# Substitutions at a nanobody interface with a zinc ribbon protein

The target was a zinc ribbon domain-containing protein from Enterococcus pallens.

Target sequence: MKMKQCIACGMPMERPEDHAQGDINKSYCLYCAAPDGRMQTYEEKRKDLIEFVIRTQGIDEGAAVGVVETMMKDLPAWREGATMTDLQHLPNVGKVLAEHLNAIGIKSYEDLINMGTESVFLKIRIQRDAGACLNMLYGIEGAIQGIPKKQLAAERKKQLVDFYQNLEH

Starting nanobody, numbered sequentially along the chain: QVQLVESGGGLVQAGGSLRLSCAASGSIDGFFLLGWYRQAPGKQRELVAAIFSSGSIYYADSVKGRFTISRDNAKNTVYLQMNSLKPGDTAVYYCNLSQWSSREVDNYWGQGTQVTVSS

Backbone model:
Amino acid sequence: MKMKQCIACGMPMERPEDHAQGDINKSYCLYCAAPDGRMQTYEEKRKDLIEFVIRTQGIDEGAAVGVVETMMKDLPAWREGATMTDLQHLPNVGKVLAEHLNAIGIKSYEDLINMGTESVFLKIRIQRDAGACLNMLYGIEGAIQGIPKKQLAAERKKQLVDFYQNLEH
Amino acid sequence: QVQLVESGGGLVQAGGSLRLSCAASGSIDGFFLLGWYRQAPGKQRELVAAIFSSGSIYYADSVKGRFTISRDNAKNTVYLQMNSLKPGDTAVYYCNLSQWSSREVDNYWGQGTQVTVSS
């Protein structure tokens, strides 16, 4: 079974405690979280990963820089477009969803990943659109992961369905 | 434990080609990093190429455009195609599979295969 991967370092998050603050709704791991629980900035994570790679792979700093930059370039947190303020650039985010996101204070990809899929959906449903459906929930998750919602892993879809169904209480 | 066996090394003239293979005793499909390192006598070990679980690929500047790393998950094998070989490529080449997690790193190494490039 494929485990969810941290959007900031790509490492698997096998257990709930591997997620930032032990919160399985966070798409980044505890080692990619700042002390206050926000995701680290690019520069903070790059510095940590370079030290990690030198120590664990036994290579010089120049090689470690190259490895880390290659590794980070294609991760959801850091790939081109991740820092753009126009949310419609993200997968699954059309005009309606972008308006909802802006209205609840989500103005960037960083804001989206810091709040997390379930929390974002709840805020939209409460504050903007009481009829928000499972398809929107999938769309938000796919936007965070940087993939079309059709490509979400079956295990993650099941978690989102369970979350959605429990909202009726 | 995963065991790794490198093959395909040997003696080749400058400008020639070799293909290294690294056969794993188990699935390679769970590893965060699949890599080739090399070490010449009296020199520090150097990372040559790596494939991350994401599919991203790293090459050392000294081999870009000449070497290609690839994998075959069905055969649990990692390859290094080495073209336009130079005497400076002479080294023992080691296969590495590395499992990175938020808690630990497990590295698995082969015994190495000698590549010698004559001028």

All structures and binding outcomes here were computed rather than measured.

## Contacts across the CDR loops

The first variant, S53A/N107G, was predicted to be damaging relative to the starting design. Binder Asn107 had hydrogen-bonded to the backbone of target Thr56, whereas glycine made no lasting contact. Binder Ala53 gained a backbone hydrogen bond to target Gln5 and lay against target Met11, but the nanobody shifted and its Phe52 left target Thr70. The losses may have outweighed the gains, and the starting design remained the running best.

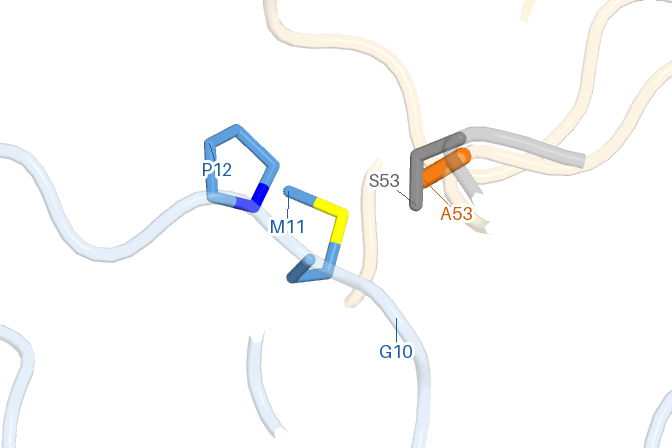
S53A near target Gly10, Met11 and Pro12, with the old binder laid onto the new pose, the old side chain gray, the new one orange and target residues blue. These views use one predicted model apiece and draw its polar contacts as dashes; a bond that most other predictions lack is treated as absent in the text.

F32I/Y58G was predicted to be severely damaging. Binder Phe32 had touched target Gly10, Met11 and Met71, and isoleucine no longer reached Met11. Glycine at binder position 58 removed the ring that had covered target Gly66, Val67 and Thr70. A helical glycine leaves a flat patch that suits an aromatic ring, so uncovering it plausibly contributed.

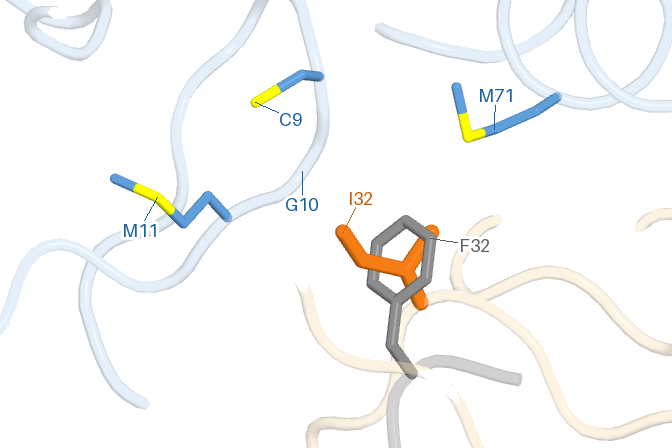
F32I beside target Gly10, Met11 and Met71.

L33M/F52L/E104D was predicted to be advantageous and became the running best. Binder Leu33 and Glu104 had lacked stable partners. In the shifted pose, the flexible Met33 reached target Gln57 and Val67, and Asp104 formed a salt bridge with target Arg55. Binder Leu52 kept the old ring's contacts with target Val67, Thr70 and Met71, while binder Phe32 exchanged target Gly10 and Met11 for target Phe52 and Val53. Both hydrophobic fit and charge pairing may have helped, but no substitution was tested alone.

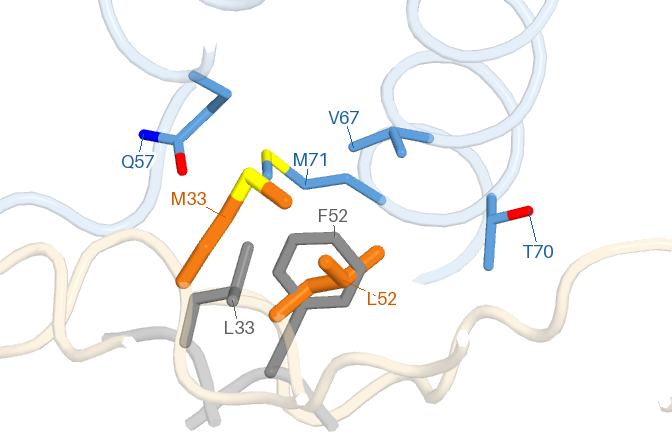
F52L and L33M with target Gln57, Val67, Thr70 and Met71.

## CDR2 and the edges of the interface

Made on this new background, L52F/Y58F/V105N was predicted to be strongly damaging. The restored binder Phe52 missed target Thr70, and binder Phe58 touched target Thr70 in place of Gly66. Binder Val105 had rested against target Phe52 and Thr56, contacts that the polar asparagine gave up. Binder Met33 also left target Val67, suggesting that the disturbance spread beyond the substituted sites.

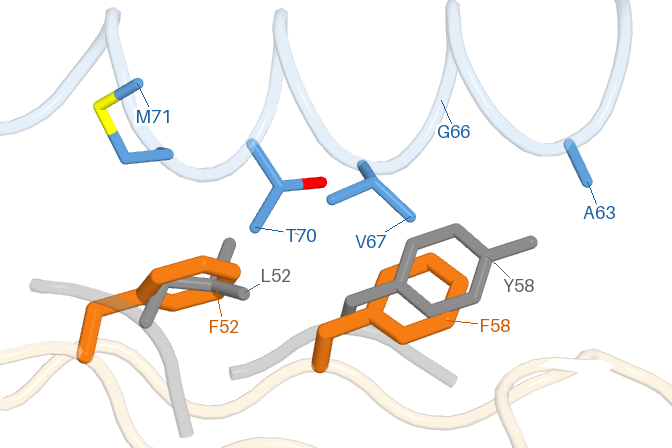
L52F and Y58F with target Gly66, Val67, Thr70 and Met71.

G30S/S102Q was predicted to be tolerated, leaving the running best unchanged. Binder position 30 only grazed target Pro12 with either residue. Binder Ser102 had made a backbone hydrogen bond to target Tyr31, whereas glutamine merely brushed target Arg15 and Tyr31. That bond apparently contributed little.

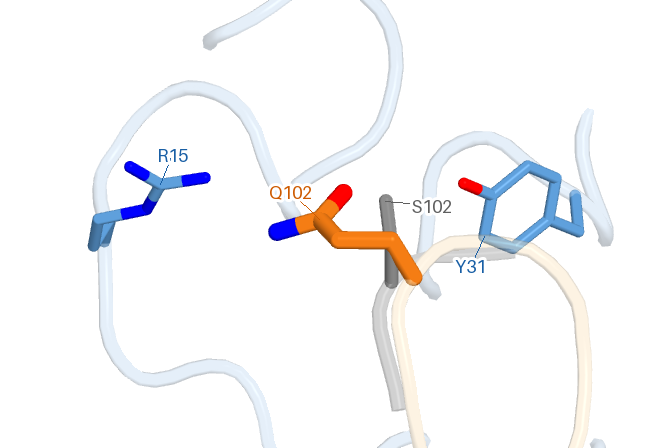
S102Q near target Arg15 and Tyr31.

For L34M/S56G/S98A, the prediction was again that the substitutions were tolerated, and they were not carried forward. Binder position 34 had no persistent contact before or after. Binder Gly56 lost the serine's hydrogen bonds to target Asp74 and the Thr70 backbone, and binder Ala98 lost the bond to target Gln57. Interface hydrogen bonds often replace similar bonds to water, which may explain the lack of a clear cost.

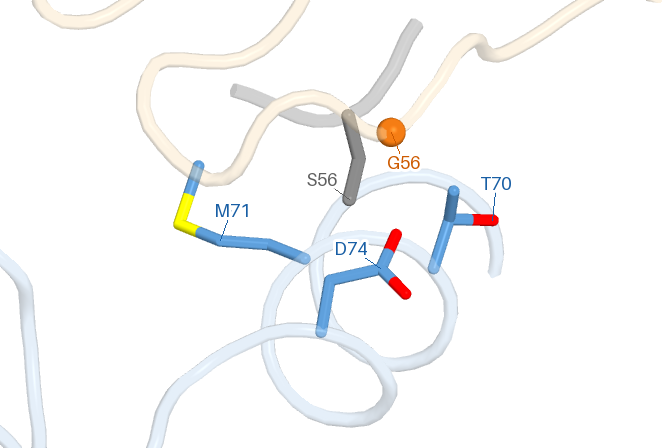
S56G near target Thr70, Met71 and Asp74.

The pair L52I/S56T was predicted to be severely damaging. Binder Ile52 kept target Thr70 and Met71 but lost Val67, and binder Phe32 separated from target Phe52 and Val53. Binder Thr56 still bonded to target Asp74, though no longer to the Thr70 backbone. Since glycine had shed that bond without evident harm, shape was the likelier problem: both new side chains branch at the beta carbon, placing bulk close to the main chain.

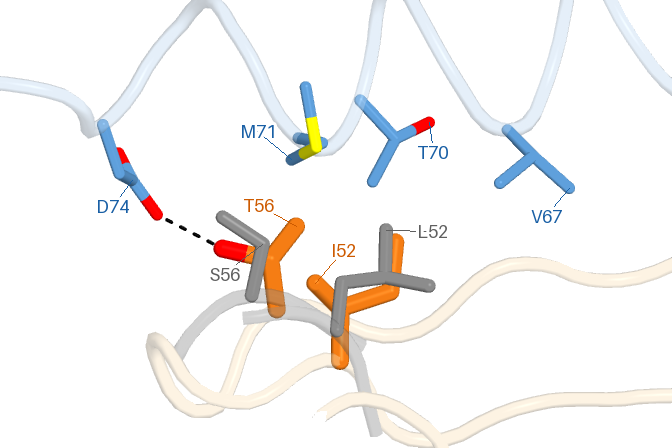
L52I and S56T with target Val67, Thr70, Met71 and Asp74.

Y58F/N96G/V105A was predicted to be tolerated but was not adopted. Binder Phe58 covered target Gly66 and Val67 as tyrosine had, so the hydroxyl seemed dispensable. Binder Gly96 gave up only a glancing contact with target Gln57, and binder Ala105 kept target Thr56 while losing target Phe52. New hydrogen bonds to target Arg55 and Gln57 may have compensated. This result pointed toward L52F or V105N as the trouble in the earlier variant containing Y58F.

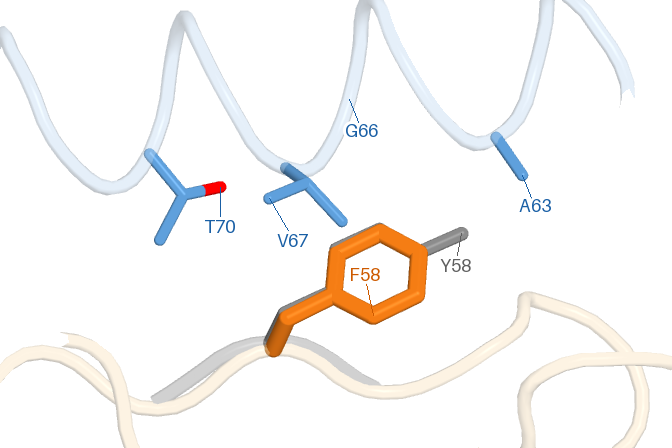
Y58F beside target Ala63, Gly66, Val67 and Thr70.

Combining G30I/Y58L was predicted to be damaging. Binder Ile30 lost a faint contact with target Pro12. Binder Leu58 retained target Gly66 and Val67 and added Thr70, so the local contacts did not explain the decline. Changes elsewhere may have mattered, as binder Leu52 left target Val67, and binder Ser53 and Ser54 lost hydrogen bonds to the target backbone.

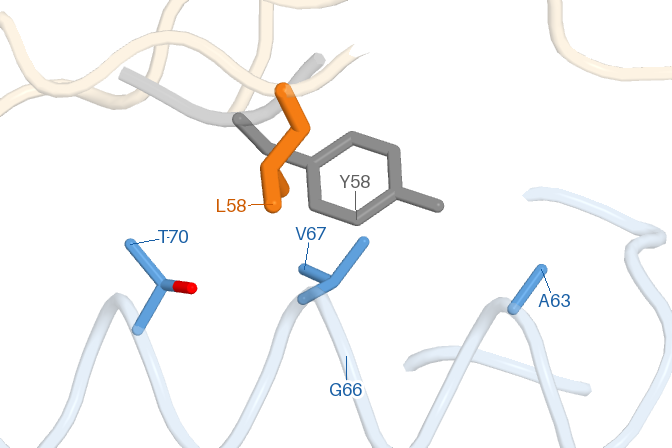
Y58L beside target Ala63, Gly66, Val67 and Thr70.

## The surface around target Met71

L52Q/S56T/R103T was predicted to be highly damaging. The pose shifted, and binder Gln52 held on to target Met71 but not Val67 or Thr70. Binder Thr56 kept its bond to target Asp74, while binder Thr103 lost the arginine's contact with target Tyr31. A polar amide probably suited this largely nonpolar patch poorly. However, S56T had also accompanied L52I, so it could have contributed to both results.

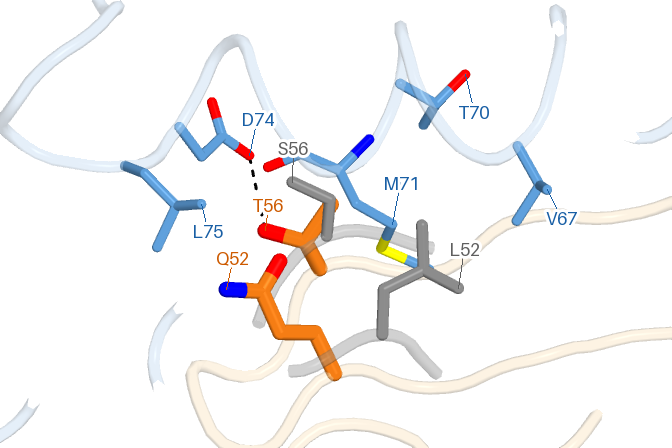
S56T and L52Q with target Val67, Thr70, Met71, Asp74 and Leu75.

With F32A/I57N/R103F, the predicted effect was severely damaging. Binder Phe32 had nestled among target Leu49, Phe52, Val53 and Met71, and alanine reached none of them. Binder Asn57 still skimmed target Thr70, and binder Phe103 preserved the contact with target Tyr31. Removing the ring from that hydrophobic cluster was therefore the most plausible cause, although it was not isolated.

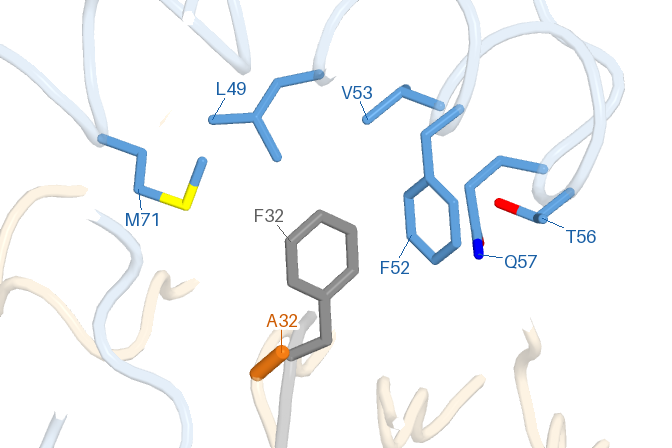
F32A with target Leu49, Phe52, Val53 and Met71.

F32S/Y58R was predicted to be strongly damaging as well. The small, polar binder Ser32 lost the same cluster, while binder Arg58 still lay along target Gly66 and Val67. The nanobody moved, and its Met33 and Leu52 both left target Val67. This fitted a need for hydrophobic bulk at position 32, though the new charge at 58 may have added to the cost.

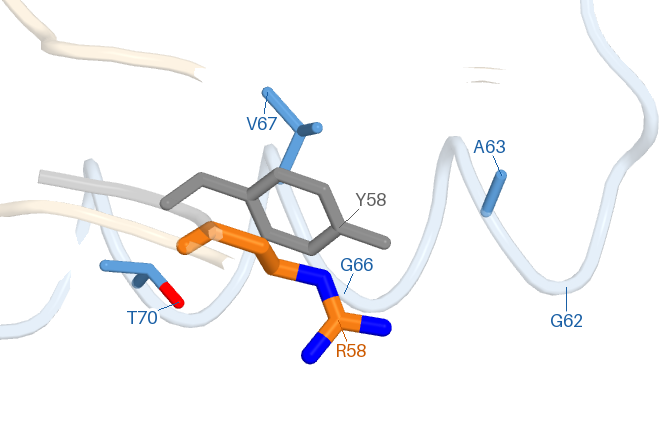
Y58R near target Ala63, Gly66, Val67 and Thr70.

## CDR2 and CDR3 beside the target's helices and loops

S54T/R103G was predicted to be advantageous and replaced the running best. Binder Thr54 sat against target Met71, Asp74 and Leu75 as serine had, but without the hydrogen bond to the Met71 backbone. Binder Arg103 had leaned on target Tyr31, whereas glycine only brushed target Met11, Tyr31 and Phe52. Further hydrogen bonds disappeared nearby, so the contacts did not explain the gain. Threonine's extra methyl group may have suited the nonpolar surface, or glycine may have relaxed CDR3.

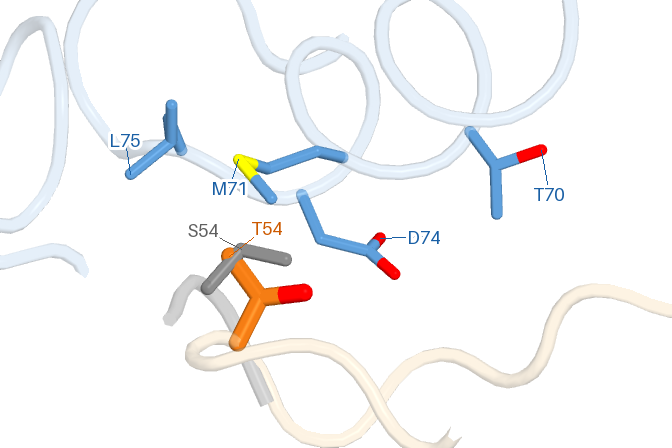
S54T with target Thr70, Met71, Asp74 and Leu75.

Built on that design, G30N/Q99L/S102G was predicted to be tolerated and was not retained. Binder Asn30 picked up a marginal contact with target Pro12, and binder position 99 remained without a stable partner. Binder Gly102 swapped a light touch on target Tyr31 for one on Met11. All of these positions appeared peripheral.

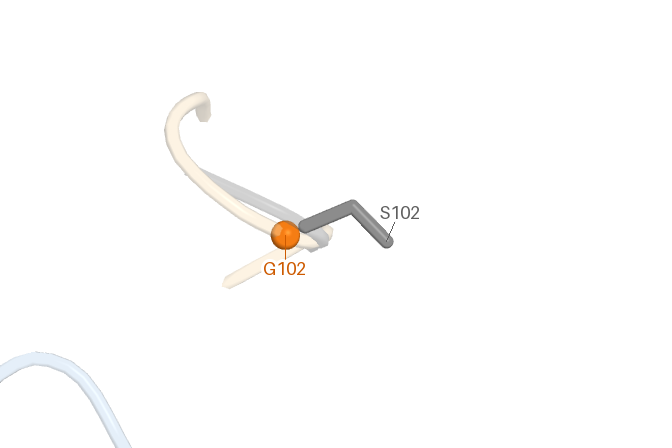
S102G, with no target residue close enough to be drawn.

L52Y/D104Y was predicted to be severely damaging. Binder Tyr52 kept target Val67 and Met71 but lost Thr70, and binder Tyr104 traded the salt bridge with target Arg55 for a slight contact with target Phe52. The pose shifted, taking binder Phe32 off target Phe52 and Val53. Extra bulk at position 52, the missing charge at 104, or both could have been responsible.

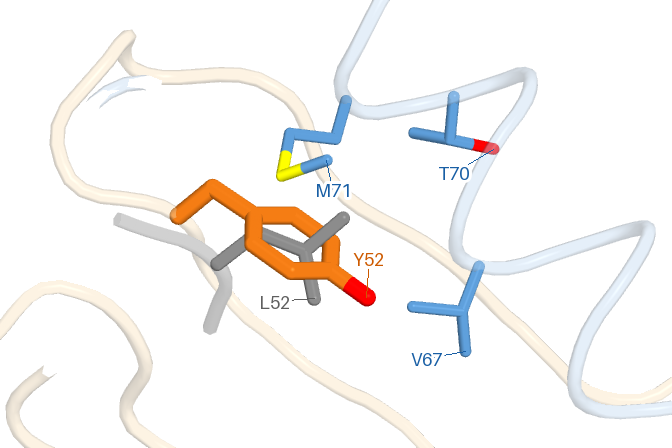
L52Y beside target Val67, Thr70 and Met71.

## The interface as a whole

The best design overall carried L33M/F52L/S54T/R103G/E104D, a combination predicted to be strongly advantageous over the start, and its interface was modelled with confidence.

Final sequence: QVQLVESGGGLVQAGGSLRLSCAASGSIDGFFMLGWYRQAPGKQRELVAAILSTGSIYYADSVKGRFTISRDNAKNTVYLQMNSLKPGDTAVYYCNLSQWSSGDVDNYWGQGTQVTVSS

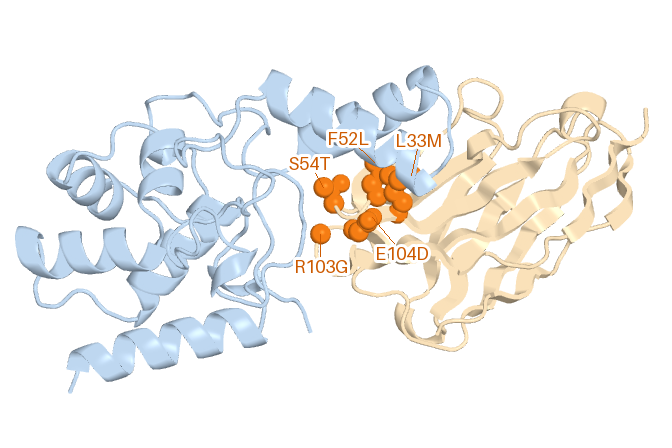
The final complex, with the target pale blue, the binder pale orange and the side chains that differ from the start as orange spheres.

The predictions favored a close hydrophobic fit to the target's helices. On the binder, this meant a large ring at position 32 against target Phe52, Val53 and Met71, methionine at 33 reaching target Gln57 and Val67, and leucine at 52 against target Val67, Thr70 and Met71. Either tyrosine or phenylalanine at binder position 58 suited target Gly66 and Val67.

Around this core, the favored binder paired Asp104 with target Arg55, set Thr54 beside target Met71 and Leu75, and had glycine at 103. It also kept a small nonpolar residue at 105 and the Asn107 bond to the target backbone. Binder Tyr37, Leu47 and Trp100 made contacts but were never varied, while positions 30, 98 and 102 accepted some changes.

The predictions argued against shrinking binder Phe32, removing the ring at 58, giving up the charge at 104, placing threonine at 56, or replacing Leu52 with an aromatic, beta-branched or polar residue. Because every variant combined substitutions, each of these preferences remained an inference.